Engineer: The target is ferredoxin from a Candidatus Bathyarchaeota archaeon: MAVFLENHDVSLRRSSVVIKVRIDYERCLGCKNCIRSCTFGVLEWLDEGPIVVDPHSCHGCRECERNCPTQAIEIVEK

The starting minibinder is: GPSKKEAYKERRKAIYRIFMTTIKTAKKKGEKSAKELEKAFQDTFNSPADPSEIFEVVSKEFKKKYPSPEVLKRIKEAEEVRKKYLEALNQ

Backbone model:
């Protein structure tokens, strides 16, 4: 474990991770694979595509991203 | 009445519809700000942030970058729905 560095070193472990869900609705085919694969209830279908109804329940499993045939969904960890 | 979890989800759906409908309208009209507004909306809405903070941040950007009477009316209507919802929870 690095004890301390004055400048940021990208090799240092982070204490927390923020997960963001990004959806490109122009790529979405309407197949609903992402809804079926999200077992934590993060996504629901509304009108023409998936929406994030509960971002706090997302733990970053990436099943929605993996099961989207057009890569319309991206999981970004920061 | 609906559970707290379902009420939370319904509030997010209402917020989504207000701003995404506005964004779609702006895109059809060729408004230059429409892509910027969509990006700001998704960056805030899809993060684990408090719904009240999401609404305030996004409303400021819409009022600033797309201040049409239609947008202002929709934001005001959404504020009234949210106010009634919060009052119901506090009783």
């Amino acid at each position: 474990m690095a004890v301390f560095l004055e400048n940021h070193d990208v090799s240092l472990r982070r204490s927390s991770v923020v997960i963001k869900v990004r959806i490109d609705y122009e790529r979405c085919l309407g197949c609903k694979n992402c809804i079926r694969s999200c077992t934590f209830g993060v996504l629901e279908w509304l009108d023409e595509g998936p929406i994030v109804v509960d971002p706090h329940s997302c733990h970053g499993c990436r099943e929605c991203e993996r099961n989207c045939p057009t890569q319309a969904i991206e999981i970004v960890e920061k | 009445g609906p559970s707290k979890k379902e009420a939370y989800k319904e509030r997010r759906k209402a917020i989504y519809r207000i701003f995404m409908t506005t964004i779609k309208t702006a895109k059809k009209k060729g408004e230059k700000s429409a892509k910027e507004l969509e990006k700001a909306f998704q960056d805030t809405f899809n993060s684990p942030a408090d719904p009240s903070e999401i609404f305030e941040v996004v409303s400021k950007e819409f009022k600033k970058k797309y201040p049409s009477p239609e947008v202002l009316k929709r934001i005001k209507e959404a504020e009234e729905v949210r106010k009634k919802y919060l009052e119901a929870l506090n009783q």

All structures and binding effects here are predicted, not measured.

How does the first round, Y8K+K9R, fare?

Analyst: Predicted binding is reduced, so the starting design stays. Binder Tyr8 grazes the target from Val53 to His56, whereas Lys8 makes no lasting contact. Arg9 keeps Lys9's salt bridge to target Glu44 and its packing on Val53, so losing the ring is the likelier cost.

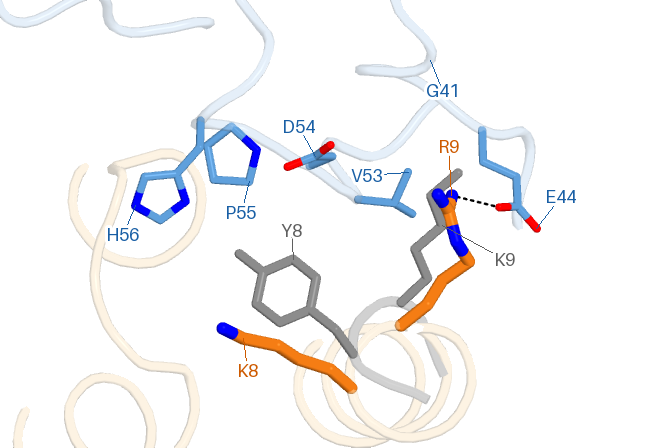
Y8K+K9R near target Glu44 and Val53 to His56, with old side chains gray, new ones orange and target residues blue. Dashes in these pictures mark polar contacts in a single prediction; the description keeps to bonds found in a majority of the models.

Engineer: What about R12F+K24F?

Analyst: It ranks far lower, and no reliable pose emerges. In the starting design, binder Arg12 hydrogen-bonds to the backbone of target Val52 and Val53, while binder Lys24 pairs with target Glu48. Phenylalanine can supply neither interaction.

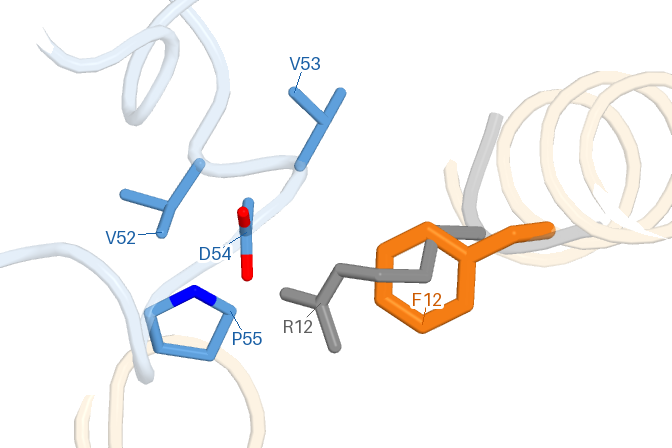
R12F beside target Val52 to Pro55.

Engineer: And Y8T+R12M+Y16V+P48Y?

Analyst: This is a much poorer predicted binder, with no trustworthy placement. Besides Tyr8 and Arg12, it removes binder Tyr16, which hydrogen-bonds to target Tyr25, and loop residue Pro48, which rests on target Pro55 and His56. Their separate costs are unknown.

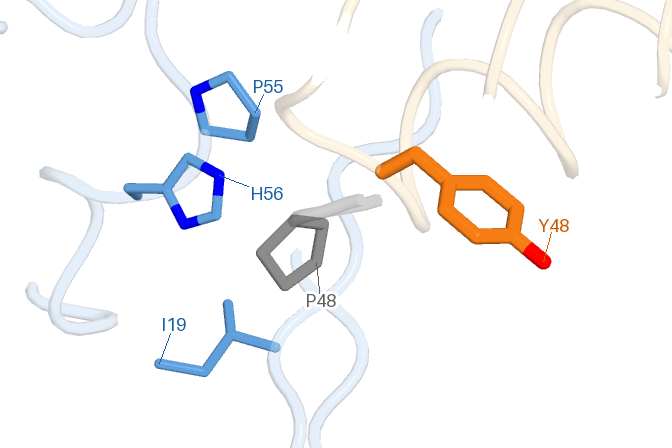
P48Y laid onto the earlier pose, near target Ile19, Pro55 and His56.

Engineer: What does R12W+K13R do?

Analyst: It is predicted to be roughly neutral and is not adopted. Binder Trp12 packs on target Val53 and Pro55 without arginine's hydrogen bonds, and Arg13 retains only the salt bridge to target Glu44. The pose shifts, with binder Tyr16 losing its bond to target Tyr25 and Asp43 gaining one to target Lys20. New contacts may offset the losses.

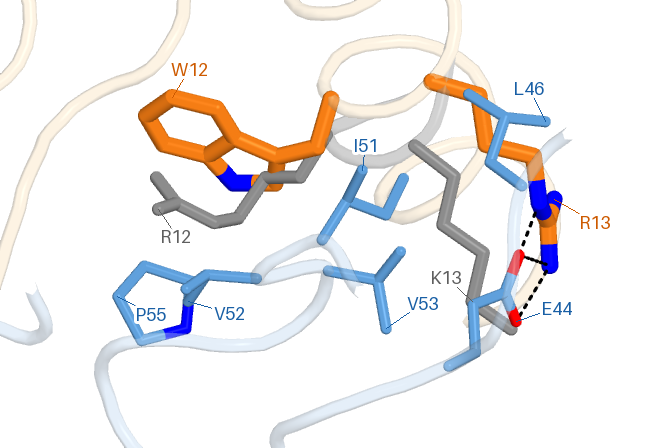
R12W+K13R near target Glu44, Leu46, Val53 and Pro55, with the old binder laid onto the new pose.

Engineer: How about K5Q+R12W+R17H+Q42V?

Analyst: Predicted binding is sharply reduced, and the pose is uncertain. Binder Lys5 and Arg17 normally form salt bridges with target Asp54 and Asp47, and binder Gln42 hydrogen-bonds to the backbone of target Ile23. Tryptophan at 12 is tolerated alongside Arg13, so these other losses may contribute.

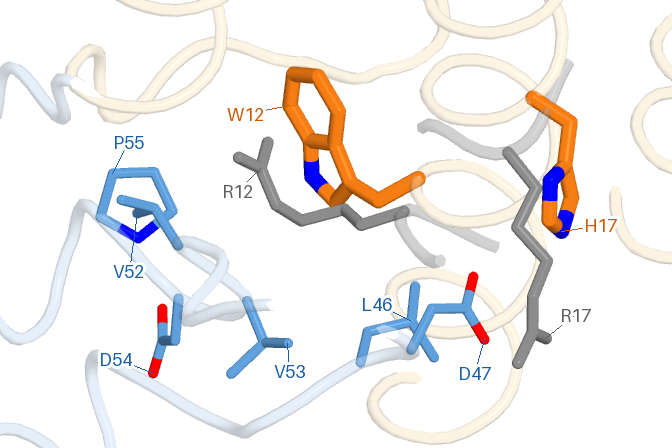
R12W+R17H laid onto the earlier pose, near target Leu46, Asp47 and Val52 to Pro55.

Engineer: Where does K5D+Y8V+R12Y land?

Analyst: Far lower in the ranking. Binder Asp5 loses the salt bridge to target Asp54, a charge it would probably repel. Val8 has no stable contact, and Tyr12 only packs on target Val53. The pose shifts, and binder Gln42 loses its backbone hydrogen bond.

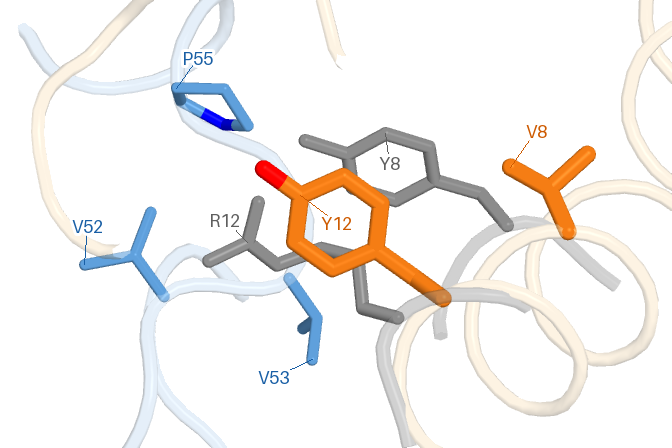
R12Y+Y8V near target Val52, Val53 and Pro55, with the old binder laid onto the new pose.

Engineer: What happens with Y16H+S47E+S52D?

Analyst: Predicted binding is improved, making this the running best. Binder His16 keeps the hydrogen bond to target Tyr25 and packing on Tyr25 and Ile51, but leaves Leu46. In the loop, Ser47 only brushes target Pro55, whereas Glu47 lies against target Lys20, a complementary charge. Binder Asp52 makes no lasting contact. No single replacement can take the credit.

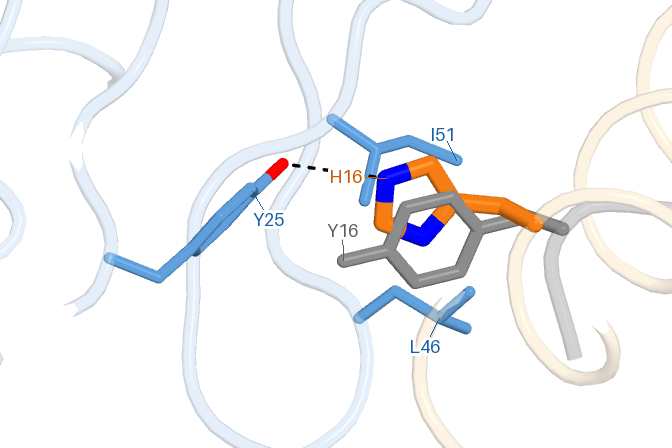
Y16H among target Tyr25, Leu46 and Ile51.

Engineer: And I23L+T25I on top of that?

Analyst: It ranks higher and is carried forward. Neither original residue holds a contact, and of the new ones only Leu23 grazes target Tyr25. However, binder Phe19 now packs on that ring, Glu38 hydrogen-bonds to its backbone, and Phe45 meets target Ile51. The benefit may be indirect, through how the helices settle.

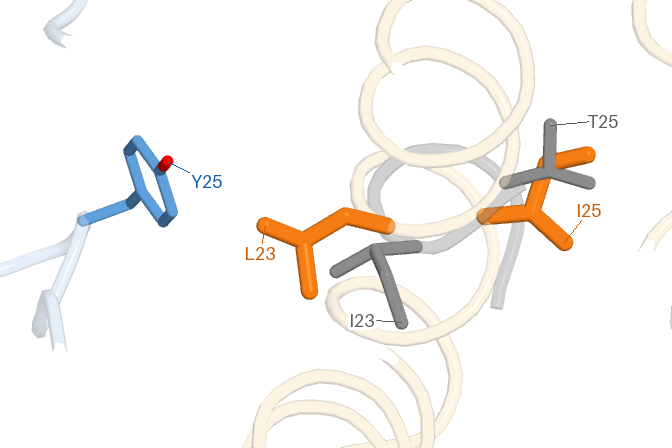
I23L+T25I near target Tyr25.

Engineer: What about K39F+D43S+F45I+E47F?

Analyst: The set is predicted to be strongly deleterious. Phe39 removes a like charge near target Arg22, but Ser43 and Phe47 give up salt bridges to target Arg22 and Lys20. Binder Ile45 loses the packing on target Ile51, and His16 loses its hydrogen bond. New contacts with the target's N-terminal region apparently do not compensate.

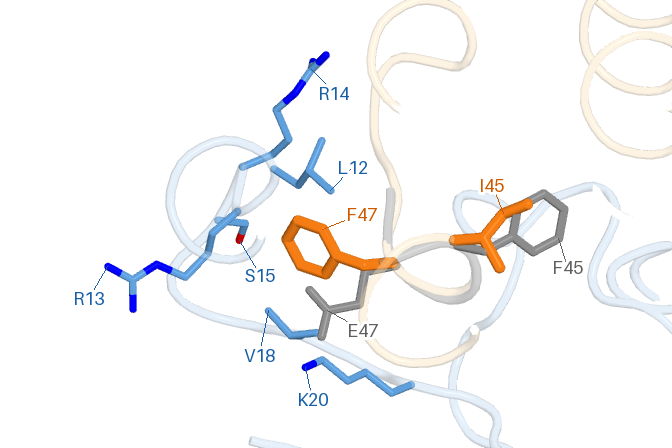
E47F+F45I near target Leu12 to Ser15, Val18 and Lys20, with the old binder laid onto the new pose.

Engineer: How does R11F+K27H+A40G+F62Y compare?

Analyst: It is a better predicted binder and becomes the running best. Binder Lys27 hardly reaches target Glu26, while His27 both packs against it and hydrogen-bonds to it. That is a plausible source of the gain, though the other replacements, which make no steady contact, could act through the fold.

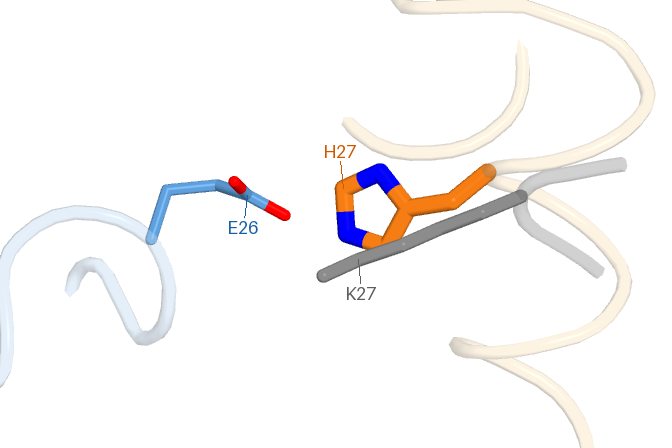
K27H beside target Glu26.

Engineer: What comes of H16F+L23I+P48E?

Analyst: It is inferior by the score. Binder Phe16 packs on target Tyr25, Leu46 and Ile51 but cannot hydrogen-bond. Ile23, Phe19 and Met20 of the binder all lose touch with target Tyr25, suggesting a looser fit around that ring. Binder Glu48 preserves proline's contacts.

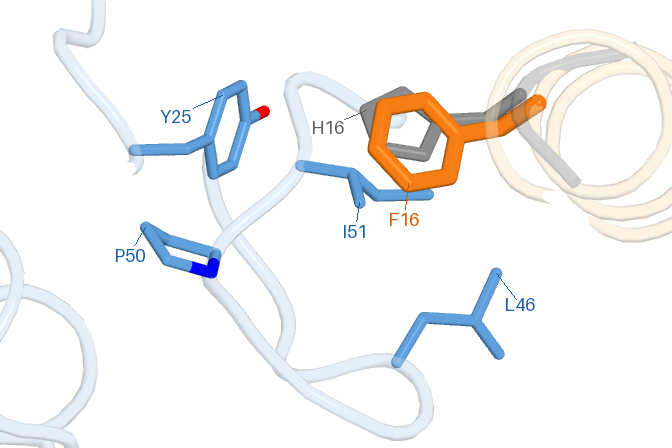
H16F among target Tyr25, Leu46, Pro50 and Ile51.

Engineer: And P48Q+L89P?

Analyst: Predicted binding is reduced. Binder Gln48 gains a hydrogen bond to target His56 but loses the packing on Pro55. Binder position 89 makes no contact either way, though proline could disturb the fourth helix, so either replacement may be responsible.

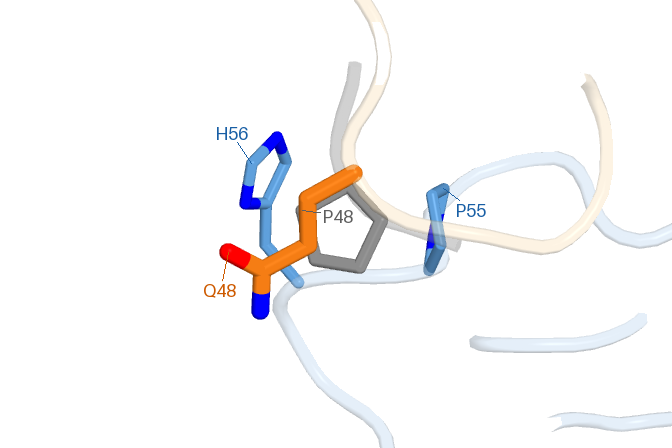
P48Q beside target Pro55 and His56.

Engineer: How does K9L+R12Y+L86M+L89Y do?

Analyst: It ranks much lower. Binder Leu9 and Tyr12 pack on target Val53, but the salt bridge to Glu44 and the backbone hydrogen bonds disappear. Binder Lys5 also parts from target Asp54, and His16 from target Tyr25. Positions 86 and 89 remain out of contact. Nonpolar packing seems a poor exchange for these polar links.

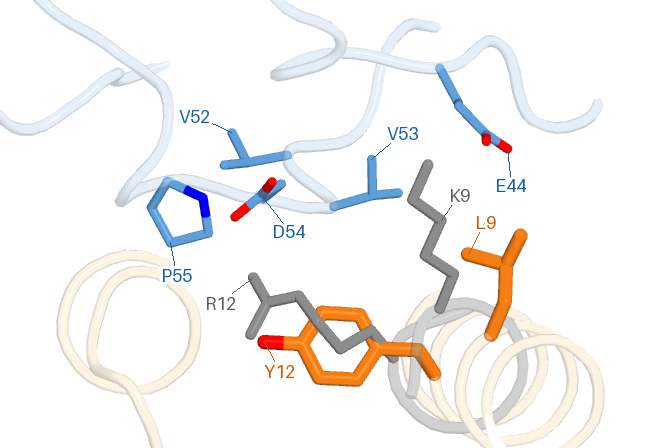
R12Y+K9L near target Glu44 and Val52 to Pro55.

Engineer: What about K4A+R17Q+K24E+E38D?

Analyst: These are predicted to be deleterious together. Binder Gln17 trades a salt bridge to target Asp47 for a hydrogen bond, and Glu24 loses the pairing with target Glu48. Both add net negative charge facing an acidic loop. The shorter Asp38 no longer bonds to the backbone of target Tyr25, and binder position 4 touches nothing consistently.

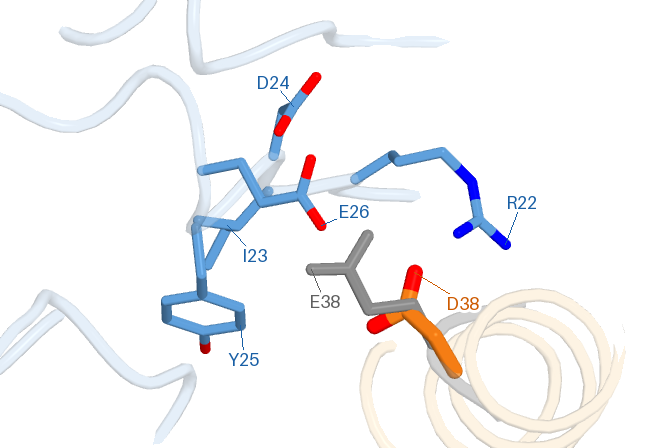
E38D near target Arg22 to Glu26.

Engineer: What is the result of H16V+E47M+L89N?

Analyst: A far poorer predicted binder. Its Val16 packs on target Leu46 and Ile51 but loses Tyr25 entirely. Met47 still lies against target Val18 and Lys20, without the salt bridge, and Asn89 makes no contact. Both interface replacements keep some packing while shedding a polar interaction, which may explain the drop.

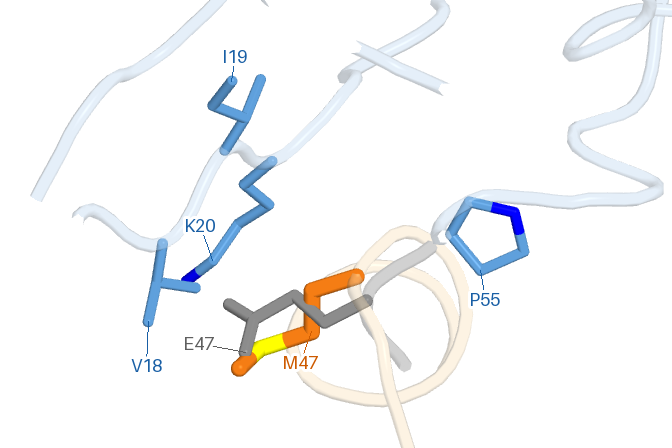
E47M near target Val18 to Lys20 and Pro55.

Engineer: And K9L+H16F+M20K?

Analyst: It ranks lower than the running best. Binder Leu9 loses the salt bridge to target Glu44, and Phe16 the hydrogen bond to target Tyr25. Binder Lys20 gives up methionine's packing on target Tyr25 and Glu48, while Phe19 and Leu23 also leave that ring and Lys24 loses its salt bridge.

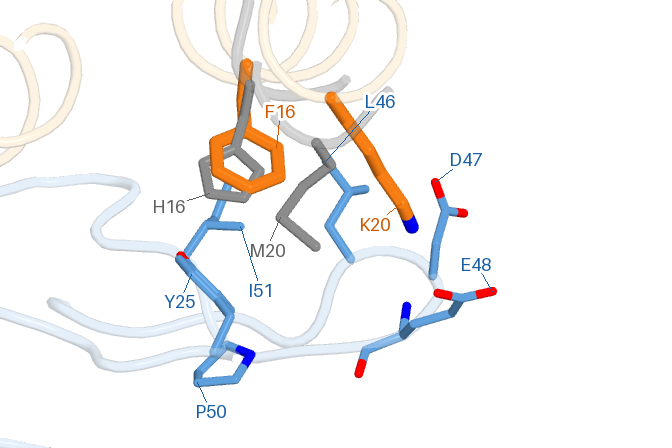
H16F+M20K near target Tyr25, Leu46 to Glu48 and Ile51.

Engineer: Which design is best overall?

Analyst: The one combining Y16H+S47E+S52D, I23L+T25I and R11F+K27H+A40G+F62Y. It ranks far above the start, with a confidently predicted interface. Its sequence is: GPSKKEAYKEFRKAIHRIFMTTLKIAHKKGEKSAKELEKGFQDTFNEPADPDEIFEVVSKEYKKKYPSPEVLKRIKEAEEVRKKYLEALNQ

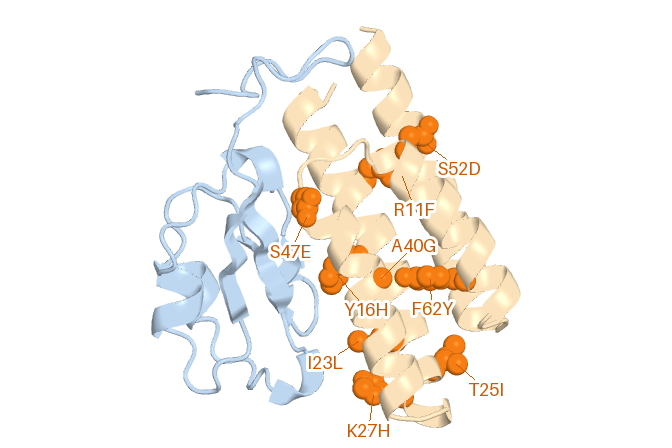
The final complex, with the target pale blue, the binder pale orange and side chains that differ from the start as orange spheres.

Engineer: So what does this target want from a binder?

Analyst: The predictions favor positive side chains along the first helix: Lys5 for target Asp54, Lys9 and Lys13 for target Glu44, Arg17 for target Asp47, and Lys24 for target Glu48. Binder Arg12 bonds to exposed backbone, though tryptophan paired with Arg13 is about level in the starting design.

At target Tyr25, they favor a hydrogen-bonding ring at binder position 16, supported by nonpolar Phe19, Met20 and Leu23. Binder Tyr8 and His27 add hydrogen bonds to target His56 and Glu26.

From the second helix and loop, binder Glu38, Gln42 and Asn46 bond to target backbone, Phe45 covers target Ile51, Glu47 pairs with target Lys20, and Pro48 rests on target Pro55 and His56.

The predictions argue against acids at binder positions 5 and 24, against losing Tyr8 or Pro48, and against purely nonpolar side chains at 9, 16 or 47. Because every round combines replacements, these preferences remain inferences.